# Tuning a nanobody against an Actinomycetes alpha/beta hydrolase

The target is an alpha/beta hydrolase from Actinomycetes, possibly a single domain of it: MIQRKDVQFRADGAVQLRGWLFLPDGPGPHPAITMAHGYAAAKEHGLEPFARAFAESGFVVLVHDHRGFGASDGRPRQDVDPWRQIADWRRATSFLESLPEV

The starting nanobody (VHH), numbered sequentially along the chain: QVQLVESGGSLVQPGGSLRLSCAASGRIGGIYYNGWFRQAPGKEREFVAAISWASNSINYADSAKGRFTLSRDNTKNTVYLQMNSLKPDDTAVYYCAAVEMGAGRPVYTAEPYWGQGTQVTVSS

Predicted starting complex, target first:
């Protein structure tokens, strides 16, 4: 019974990134996984089954929308900035590392 | 870089069967999950079935249970979707998907890959 939780975390440029957190059952600490949709998509487009499968295998899983996409902040919309996305991945990693379950 | 090539999509009558293949190539050593999604015109891409390469467990969407069977040939790095008792509602582009797990501790990055899709049409 793994619940999907809405979460958000701060990224560079005063942007809030938003996503889903899946917490595995059982005592921690757990390893963690961060993932995001491909370009021109959002996390609602197919990532939940993978995230749940990883969580059932004992991982804390974060799925976020890239800046400018889906529920995440960022302007212009649907603009791909690979260097900022790399920095965003680092912030997602830090968010997971801050969780007591990790 | 992982490349996924789907094959086997066709036109079939209701009640018929098809077998889809997805061959993975490139640097495939990091693949953790491999499976199938589908997208009908005007609808969101939806999960069909996937296998964990780590645990060999297979998960099916409710719409596929009892009718579709996922299998894997480890020697060919290929995943098959056997689809039986096909219905018009199964008409869609079927996409192979894989998730590669990157290095890291205690946080890993998982990267999804998609094939180009193969059309399945169920029509009389």
């Amino acid at each position: 019974m793994i619940q999907r939780k809405d979460v958000q975390f701060r990224a560079d440029g005063a942007v809030q990134l938003r996503g889903w957190l899946f917490l595995p059952d059982g005592p921690g600490p757990h390893p963690a996984i961060t993932m995001a949709h491909g370009y021109a998509a959002a996390k609602e487009h197919g990532l939940e089954p993978f995230a749940r499968a990883f969580a059932e295998s004992g991982f804390v899983v974060l799925v976020h929308d890239h800046r400018g996409f889906g529920a995440s902040d960022g302007r212009p919309r649907q603009d791909v900035d690979p260097w900022r996305q790399i920095a965003d991945w680092r912030r997602a990693t830090s968010f997971l590392e801050s969780l007591p379950e990790v | 870089q992982v490349q996924l090539v789907e094959s086997g999509g066709s036109l079939v009558q209701p009640g018929g069967s098809l077998r889809l293949s997805c061959a993975a190539s490139g640097r495939i050593g990091g693949i953790y999950y491999n499976g199938w999604f589908r997208q009908a015109p005007g609808k969101e891409r939806e999960f069909v079935a996937a296998i964990s390469w780590a645990s060999n467990s297979i998960n099916y969407a409710d719409s596929a249970k009892g009718r579709f069977t996922l299998s894997r040939d480890n020697t060919k790095n290929t995943v098959y979707l056997q689809m039986n008792s096909l219905k018009p509602d199964d008409t869609a582009v079927y996409y192979c998907a894989a998730v590669e797990m990157g290095a890291g501790r205690p946080v890993y990055t998982a990267e999804p890959y998609w094939g180009q899709g193969t059309q399945v049409t169920v029509s009389s």

All structures and binding effects here are computed, and none has been tested experimentally.

## Design 1: positions 33, 106 and 109

The nanobody's swaps are tyrosine 33 to glycine, proline 106 to phenylalanine and threonine 109 to asparagine. Tyr33, in CDR1, touches target Phe50, Ala53 and Phe54 and hydrogen-bonds to the Ala53 backbone. In CDR3, Pro106 pairs backbone to backbone with target Ala32, and Thr109 rests on target Trp89.

Predicted affinity falls sharply, so the starting sequence remains the working design. No reliable binding mode emerges. Glycine strips away a large hydrophobic contact, a plausible cause, though any of the swaps could contribute.

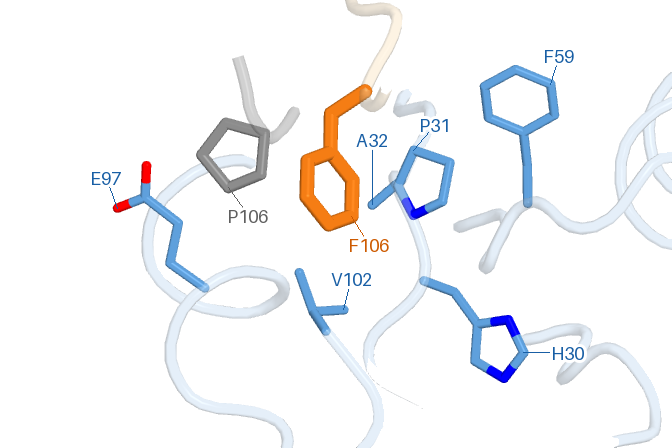
Proline 106 to phenylalanine, overlaid on the earlier pose near target Pro31, Ala32 and Val102, with the old side chain gray, the new one orange and target residues blue. Dashes in these pictures mark polar contacts in a single prediction; the text counts only contacts that most of the models share.

## Design 2: position 99

This design changes valine 99 to isoleucine. The CDR3 valine sits against target Phe50 and Phe54.

Computed binding is essentially unchanged, and the swap is set aside. Isoleucine meets the same rings, while the hydrogen bond from binder Tyr33 disappears. The site seems to tolerate an extra carbon without rewarding it.

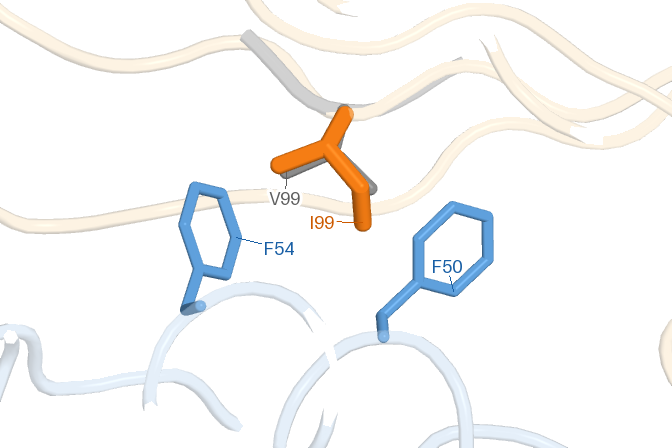
Valine 99 to isoleucine beside target Phe50 and Phe54.

## Design 3: positions 108 and 109

Next come tyrosine 108 to asparagine and threonine 109 to glutamine. Tyr108 forms backbone hydrogen bonds with target Ala32 and Thr34 and touches target Phe59; Thr109 contacts target Trp89.

The pair is predicted to weaken binding and is dropped. The pose becomes uncertain. Polar amides are probably poor partners for these aromatic target residues.

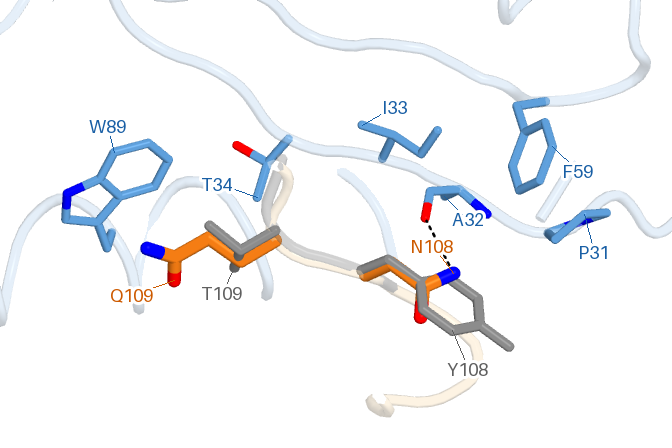
Tyrosine 108 to asparagine and threonine 109 to glutamine near target Ala32, Thr34, Phe59 and Trp89.

## Design 4: positions 32, 101 and 110

The swaps are tyrosine 32 to leucine, methionine 101 to glutamate and alanine 110 to valine. Tyr32 in CDR1 touches target Phe54, and Met101 in CDR3 touches target Ile33. Ala110 bonds to the target's Thr34 backbone and nestles against its Met35 and Phe54.

This design underperforms badly in silico and is discarded. It has no dependable pose, but a charge beside target Ile33 and crowding at binder position 110 are both possible explanations.

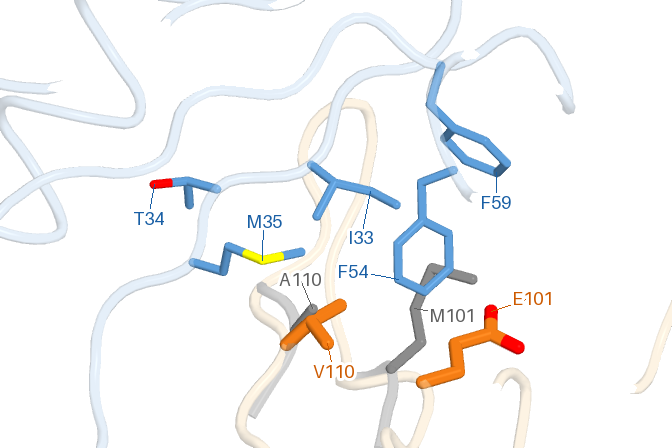
Alanine 110 to valine and methionine 101 to glutamate near target Ile33, Met35 and Phe54.

## Design 5: positions 33 and 106

Here the swaps are tyrosine 33 to methionine and proline 106 to arginine. Tyr33 covers target Phe50, Ala53 and Phe54, with a hydrogen bond to Ala53, while Pro106 bonds to the target's Ala32 backbone.

Predicted affinity rises, making this the working design. Met33 gives up the hydrogen bond but keeps all three neighbors, perhaps fitting them better through its flexibility. Arg106 retains the backbone pairing and adds a hydrogen bond to the backbone of target Val102. Either swap could supply the gain.

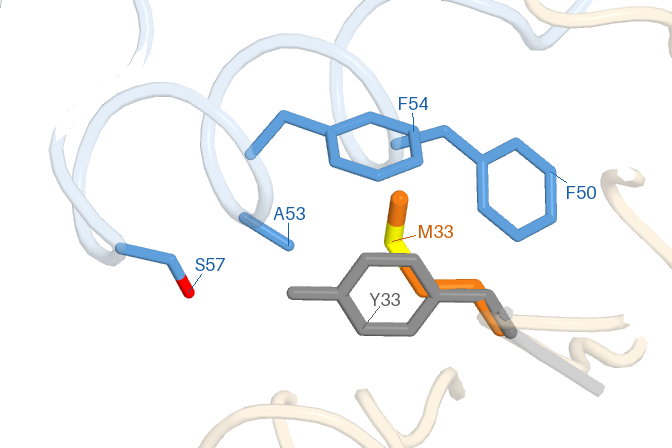
Tyrosine 33 to methionine against target Phe50, Ala53 and Phe54.

## Design 6: positions 34, 52 and 112

This design combines asparagine 34 to leucine, serine 52 to lysine and proline 112 to lysine. Asn34 in CDR1 only grazes target Phe50, Ser52 in CDR2 has no consistent partner, and Pro112 in CDR3 leans on target Leu47.

Computed binding goes far down, and nothing is kept. The complex cannot be modeled with confidence. A long, charged lysine may fit poorly beside target Leu47, although the other swaps could disturb the nanobody's loops.

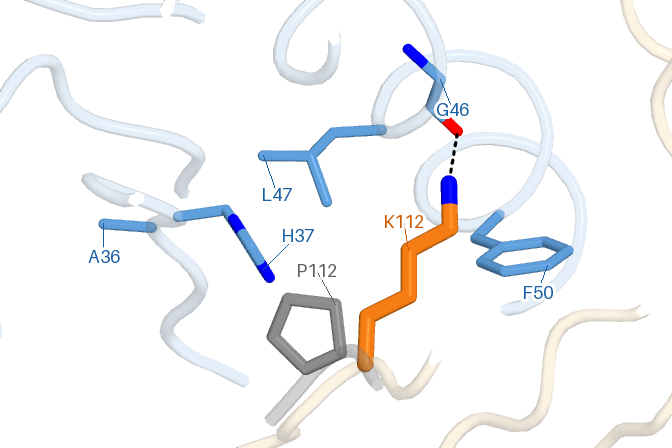
Proline 112 to lysine near target Ala36, His37 and Leu47.

## Design 7: positions 54, 97 and 110

The changes are alanine 54 to lysine, alanine 97 to glycine and alanine 110 to glutamine. Binder Ala54, in CDR2, makes no lasting contact. Ala97, at the base of CDR3, touches target Phe50, and Ala110 lies against target Met35 and Phe54 while pairing with Thr34.

The set is expected to reduce affinity greatly and is rejected. No trustworthy pose results. As in Design 4, position 110 grows, hinting at limited room there, though neither design isolates it.

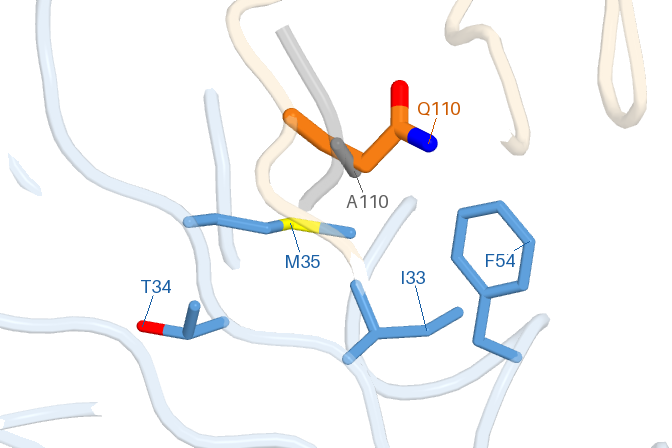
Alanine 110 to glutamine near target Thr34, Met35 and Phe54.

## Design 8: positions 99 and 108

Now the swaps are valine 99 to leucine and tyrosine 108 to lysine. Val99 contacts target Phe50 and Phe54. Tyr108 meets target Phe59 while its backbone pairs with target Ala32 and Thr34.

Predicted affinity falls, so Design 5 stays. Leu99 keeps both phenylalanines, and binder Thr109 picks up target Thr34. Lys108 preserves the backbone bonds but loses Phe59, making the missing ring the likelier cause.

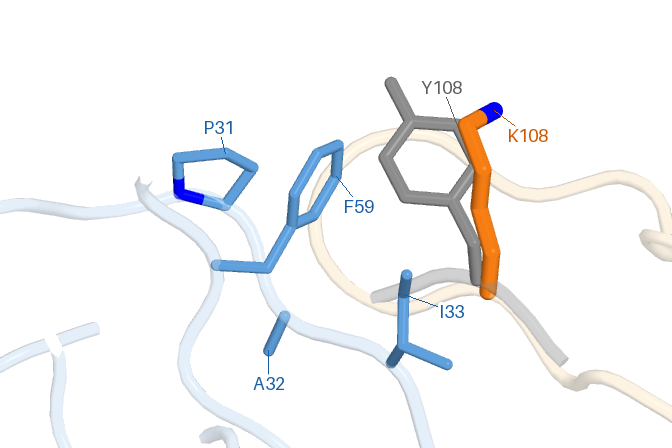
Tyrosine 108 to lysine near target Pro31, Ala32 and Phe59.

## Design 9: position 99

The only swap is valine 99 to asparagine, where the valine lies against target Phe50 and Phe54.

It is predicted to weaken binding severely and is not retained. No convincing pose remains. Asparagine is close to valine in size, so polarity is the likely problem: its amide would give up water for rings that offer little hydrogen bonding.

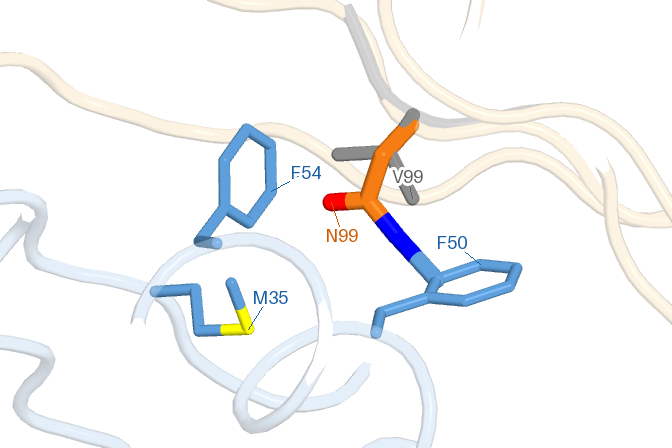
Valine 99 to asparagine near target Met35, Phe50 and Phe54.

## Design 10: positions 99, 109 and 112

This CDR3 set is valine 99 to isoleucine, threonine 109 to isoleucine and proline 112 to serine. Val99 touches target Phe50 and Phe54, Thr109 touches target Trp89, and Pro112 touches target Leu47.

The combination outperforms Design 5 in silico and becomes the working design. Ile99 additionally reaches target Met35, and Ile109 contacts target Thr34 as well as Trp89. Ser112 makes backbone hydrogen bonds with target Ala36 and Gly38, plus a hydrogen bond to His37; unlike proline, it has a backbone NH to donate. Since Ile99 alone was neutral earlier, the gain probably involves the other swaps.

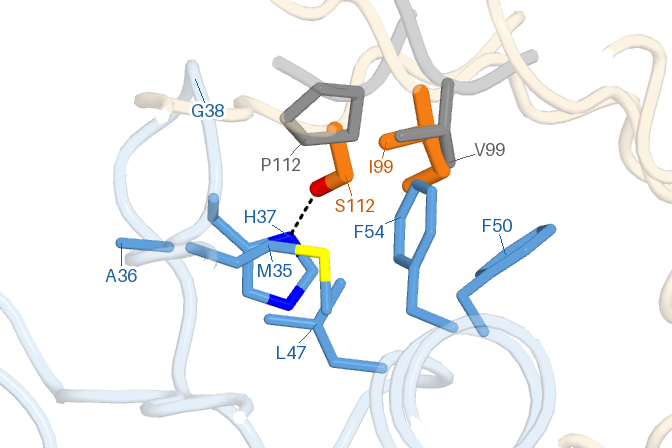
Valine 99 to isoleucine and proline 112 to serine near target Met35, Ala36, His37, Gly38, Phe50 and Phe54.

## Design 11: positions 29, 32 and 33

CDR1 receives glycine 29 to phenylalanine, tyrosine 32 to alanine and methionine 33 to tyrosine. Gly29 has no regular partner, Tyr32 now only brushes target Phe54, and Met33 contacts target Phe50, Ala53 and Phe54.

Computed binding goes down, leaving Design 10 in place. Phe29 finds no stable contact, binder Ala32 settles against Phe54, and Tyr33 keeps methionine's neighbors. These contacts do not explain the decline.

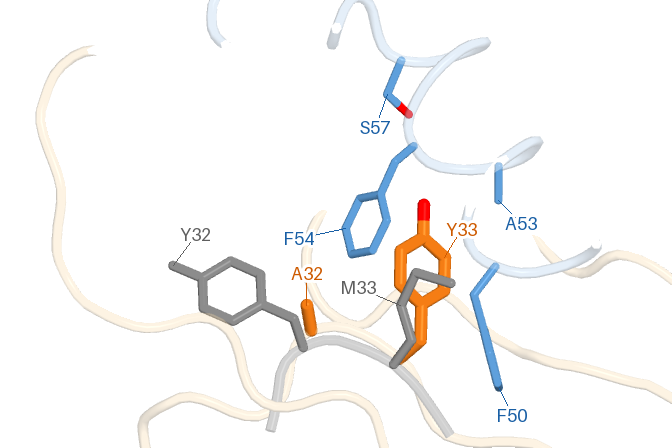
Methionine 33 to tyrosine and tyrosine 32 to alanine beside target Phe50, Ala53 and Phe54.

## Design 12: positions 55 and 106

The swaps are serine 55 to aspartate and arginine 106 to tyrosine. Ser55 in CDR2 has no persistent contact, while Arg106 hydrogen-bonds to the backbones of target Ala32 and Val102.

Together they are expected to reduce affinity, and neither is kept. Asp55 remains unengaged. Tyr106 keeps the Ala32 pairing and lies against target Glu97 and Val102, but lacks the hydrogen bond to Val102. Binder Val107 loses target Glu97, while binder Trp114 gains target Phe50. Losing a positive charge near Glu97 may matter, though Asp55 could contribute too.

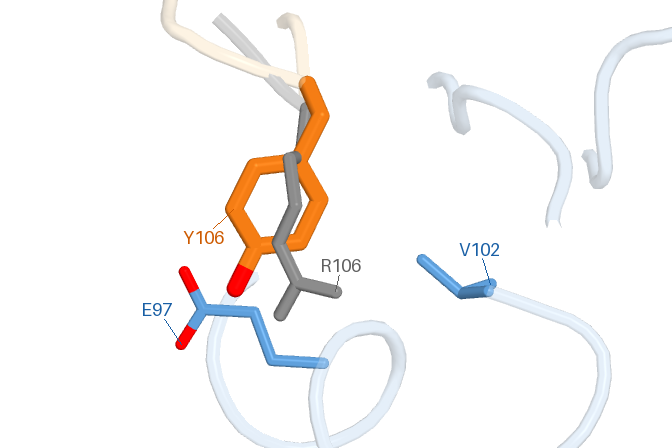
Arginine 106 to tyrosine beside target Glu97 and Val102.

## Design 13: position 99

This design tests isoleucine 99 to phenylalanine. The isoleucine sits among target Met35, Phe50 and Phe54.

Predicted affinity falls steeply, so isoleucine stays. Phe99 touches target Met35, Leu47 and Phe50 but loses Phe54. Binder Phe47 and Ala50 gain contact with target Phe50, while binder Ala97, Met101 and Val107 lose target Phe50, Phe54 and Ala32, respectively. The ring seems too bulky, forcing its surroundings to rearrange.

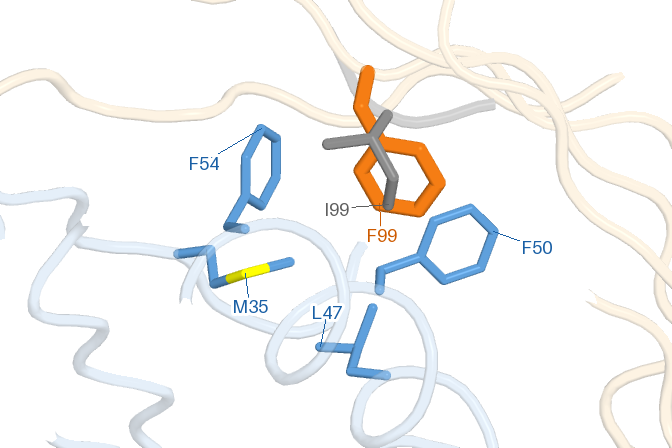
Isoleucine 99 to phenylalanine among target Met35, Leu47, Phe50 and Phe54.

## Design 14: position 108

The swap is tyrosine 108 to glutamate. Tyr108 contacts target Phe59 and pairs with the backbone of target Ala32 and Thr34.

This one underperforms in silico and is dropped. Glu108 holds the backbone bonds but loses Phe59, as lysine did. Designs with asparagine, lysine and glutamate here all fare worse, suggesting that the aromatic contact matters more than any particular charge.

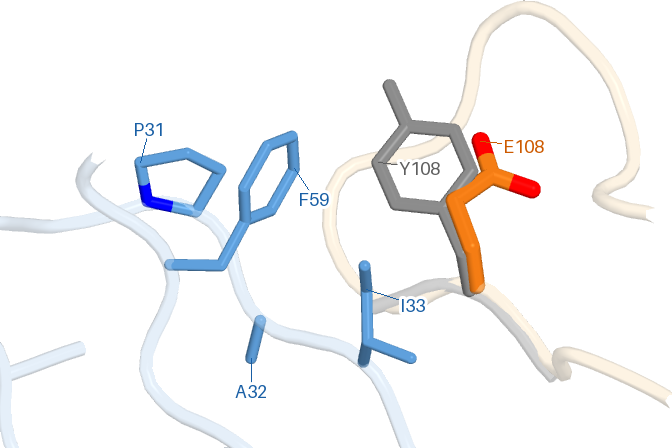
Tyrosine 108 to glutamate near target Pro31, Ala32 and Phe59.

## Design 15: position 32

Here tyrosine 32 to alanine comes alone. The tyrosine makes only marginal contact with target Phe54.

The swap is predicted to strengthen binding, giving a new working design. Binder Ala32 sits properly against Phe54, perhaps because removing the ring lets CDR1 approach more closely. Design 11's decline therefore probably comes from its other swaps.

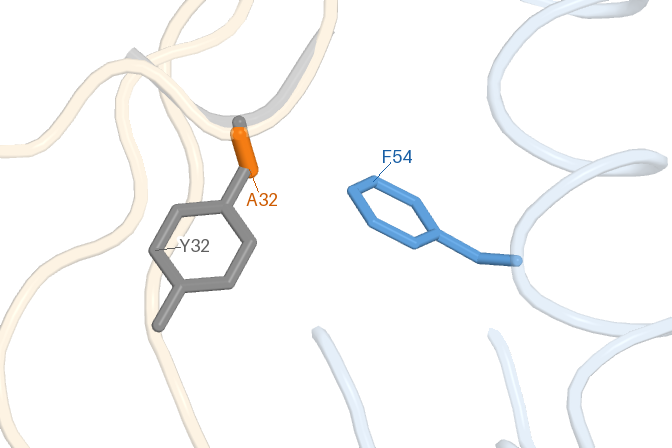
Tyrosine 32 to alanine beside target Phe54.

## Design 16: positions 97 and 111

The CDR3 swaps are alanine 97 to serine and glutamate 111 to arginine. Ala97 touches target Phe50, and Glu111 lies against target Trp89.

Computed binding holds about level, and Design 15 stays. Ser97 keeps its contact, while Arg111 only skims Trp89. Unless the effects cancel, position 97 tolerates a small polar residue and the charge at 111 matters little.

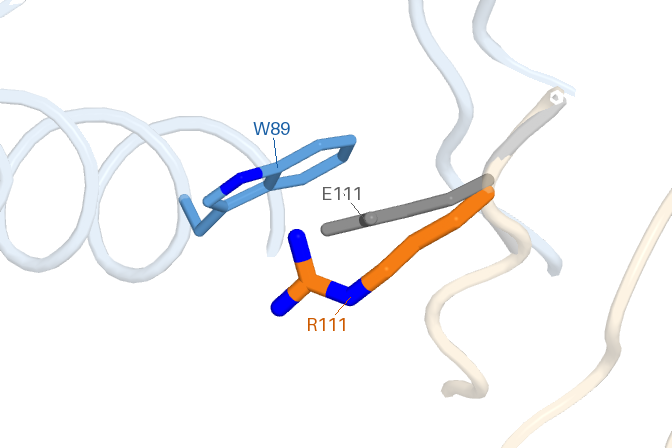
Glutamate 111 to arginine beside target Trp89.

## Design 17: position 33

This design makes just methionine 33 to tyrosine. Met33 spans target Phe50, Ala53 and Phe54.

Predicted affinity falls markedly, so methionine remains. Tyr33 retains only Phe54, and binder Ile99 loses target Met35. Tyrosine can reach all three residues in earlier designs, but here the rigid ring seems to fit less well than a flexible chain. That also suggests Met33 helps in Design 5.

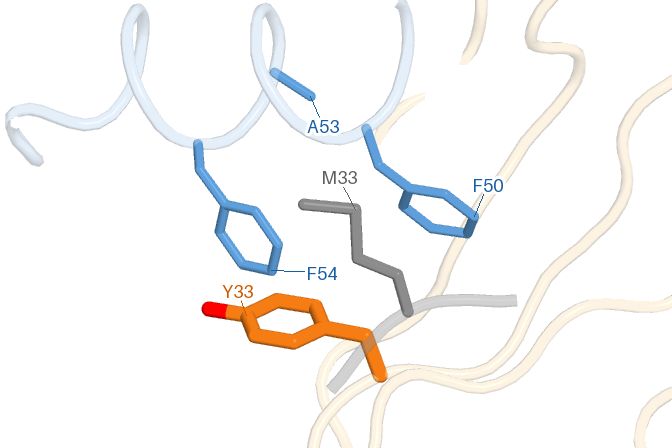
Methionine 33 to tyrosine near target Phe50, Ala53 and Phe54.

## Design 18: positions 35 and 112

The swaps are glycine 35 to tryptophan and serine 112 to arginine. Gly35 in CDR1 grazes target Phe50, and Ser112 now makes only light contact with target Ala36, His37, Gly38 and Leu47.

The pair is expected to reduce affinity substantially and is discarded. The nanobody shifts, with Trp35 meeting target Phe54 and Arg112 just reaching target Tyr39. Binder Ala32, Met33 and Phe37 lose target Phe54, Phe50 and Gly46, respectively. Either large side chain could be pushing the interface out of place.

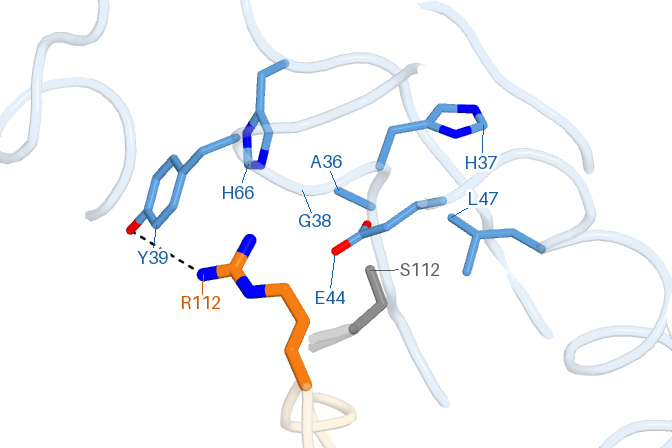
Serine 112 to arginine near target Ala36, His37, Gly38 and Tyr39.

## What this target wants from a binder

Design 15 is the best overall, with a confidently modeled interface and much stronger predicted binding than the start. It carries Ala32, Met33, Ile99, Arg106, Ile109 and Ser112.

Its sequence: QVQLVESGGSLVQPGGSLRLSCAASGRIGGIAMNGWFRQAPGKEREFVAAISWASNSINYADSAKGRFTLSRDNTKNTVYLQMNSLKPDDTAVYYCAAIEMGAGRRVYIAESYWGQGTQVTVSS

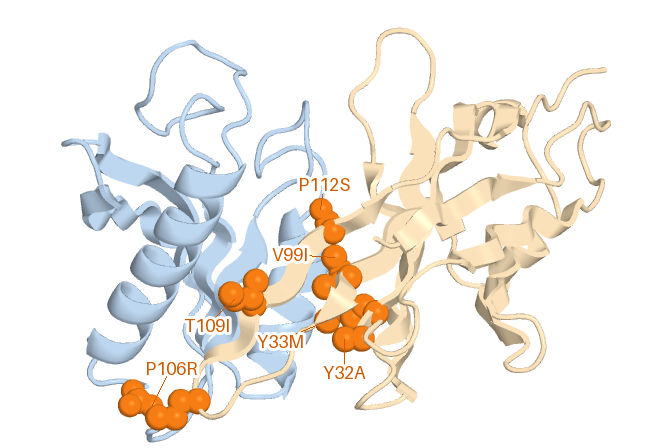
The final complex, with the target pale blue, the nanobody pale orange and side chains that differ from the start as orange spheres.

The predictions favor well-fitted hydrophobic side chains around target Phe50 and Phe54: alanine at binder position 32, flexible methionine at 33 and a branched residue such as isoleucine at 99. Binder Ala97 and the framework's Phe37 also contact Phe50.

They also favor CDR3 running along the target strand at Ala32 to Thr34, held by backbone bonds from binder positions 106, 108 and 110. Along that stretch, Val107 meets the target helix at Thr93, Leu96 and Glu97, Tyr108 supplies a ring for target Phe59, and Ile109 covers target Trp89. Arg106, Ile109 and Ser112 all arrive alongside other swaps, so their individual value is uncertain, and the hydrogen bonds first seen for Ser112 do not persist.

The predictions argue against polar or aromatic residues at binder position 99, tyrosine at 33, and polar or charged replacements for Tyr108. More tentatively, since the evidence comes from combined swaps, they favor keeping binder positions 35, 110 and 112 small.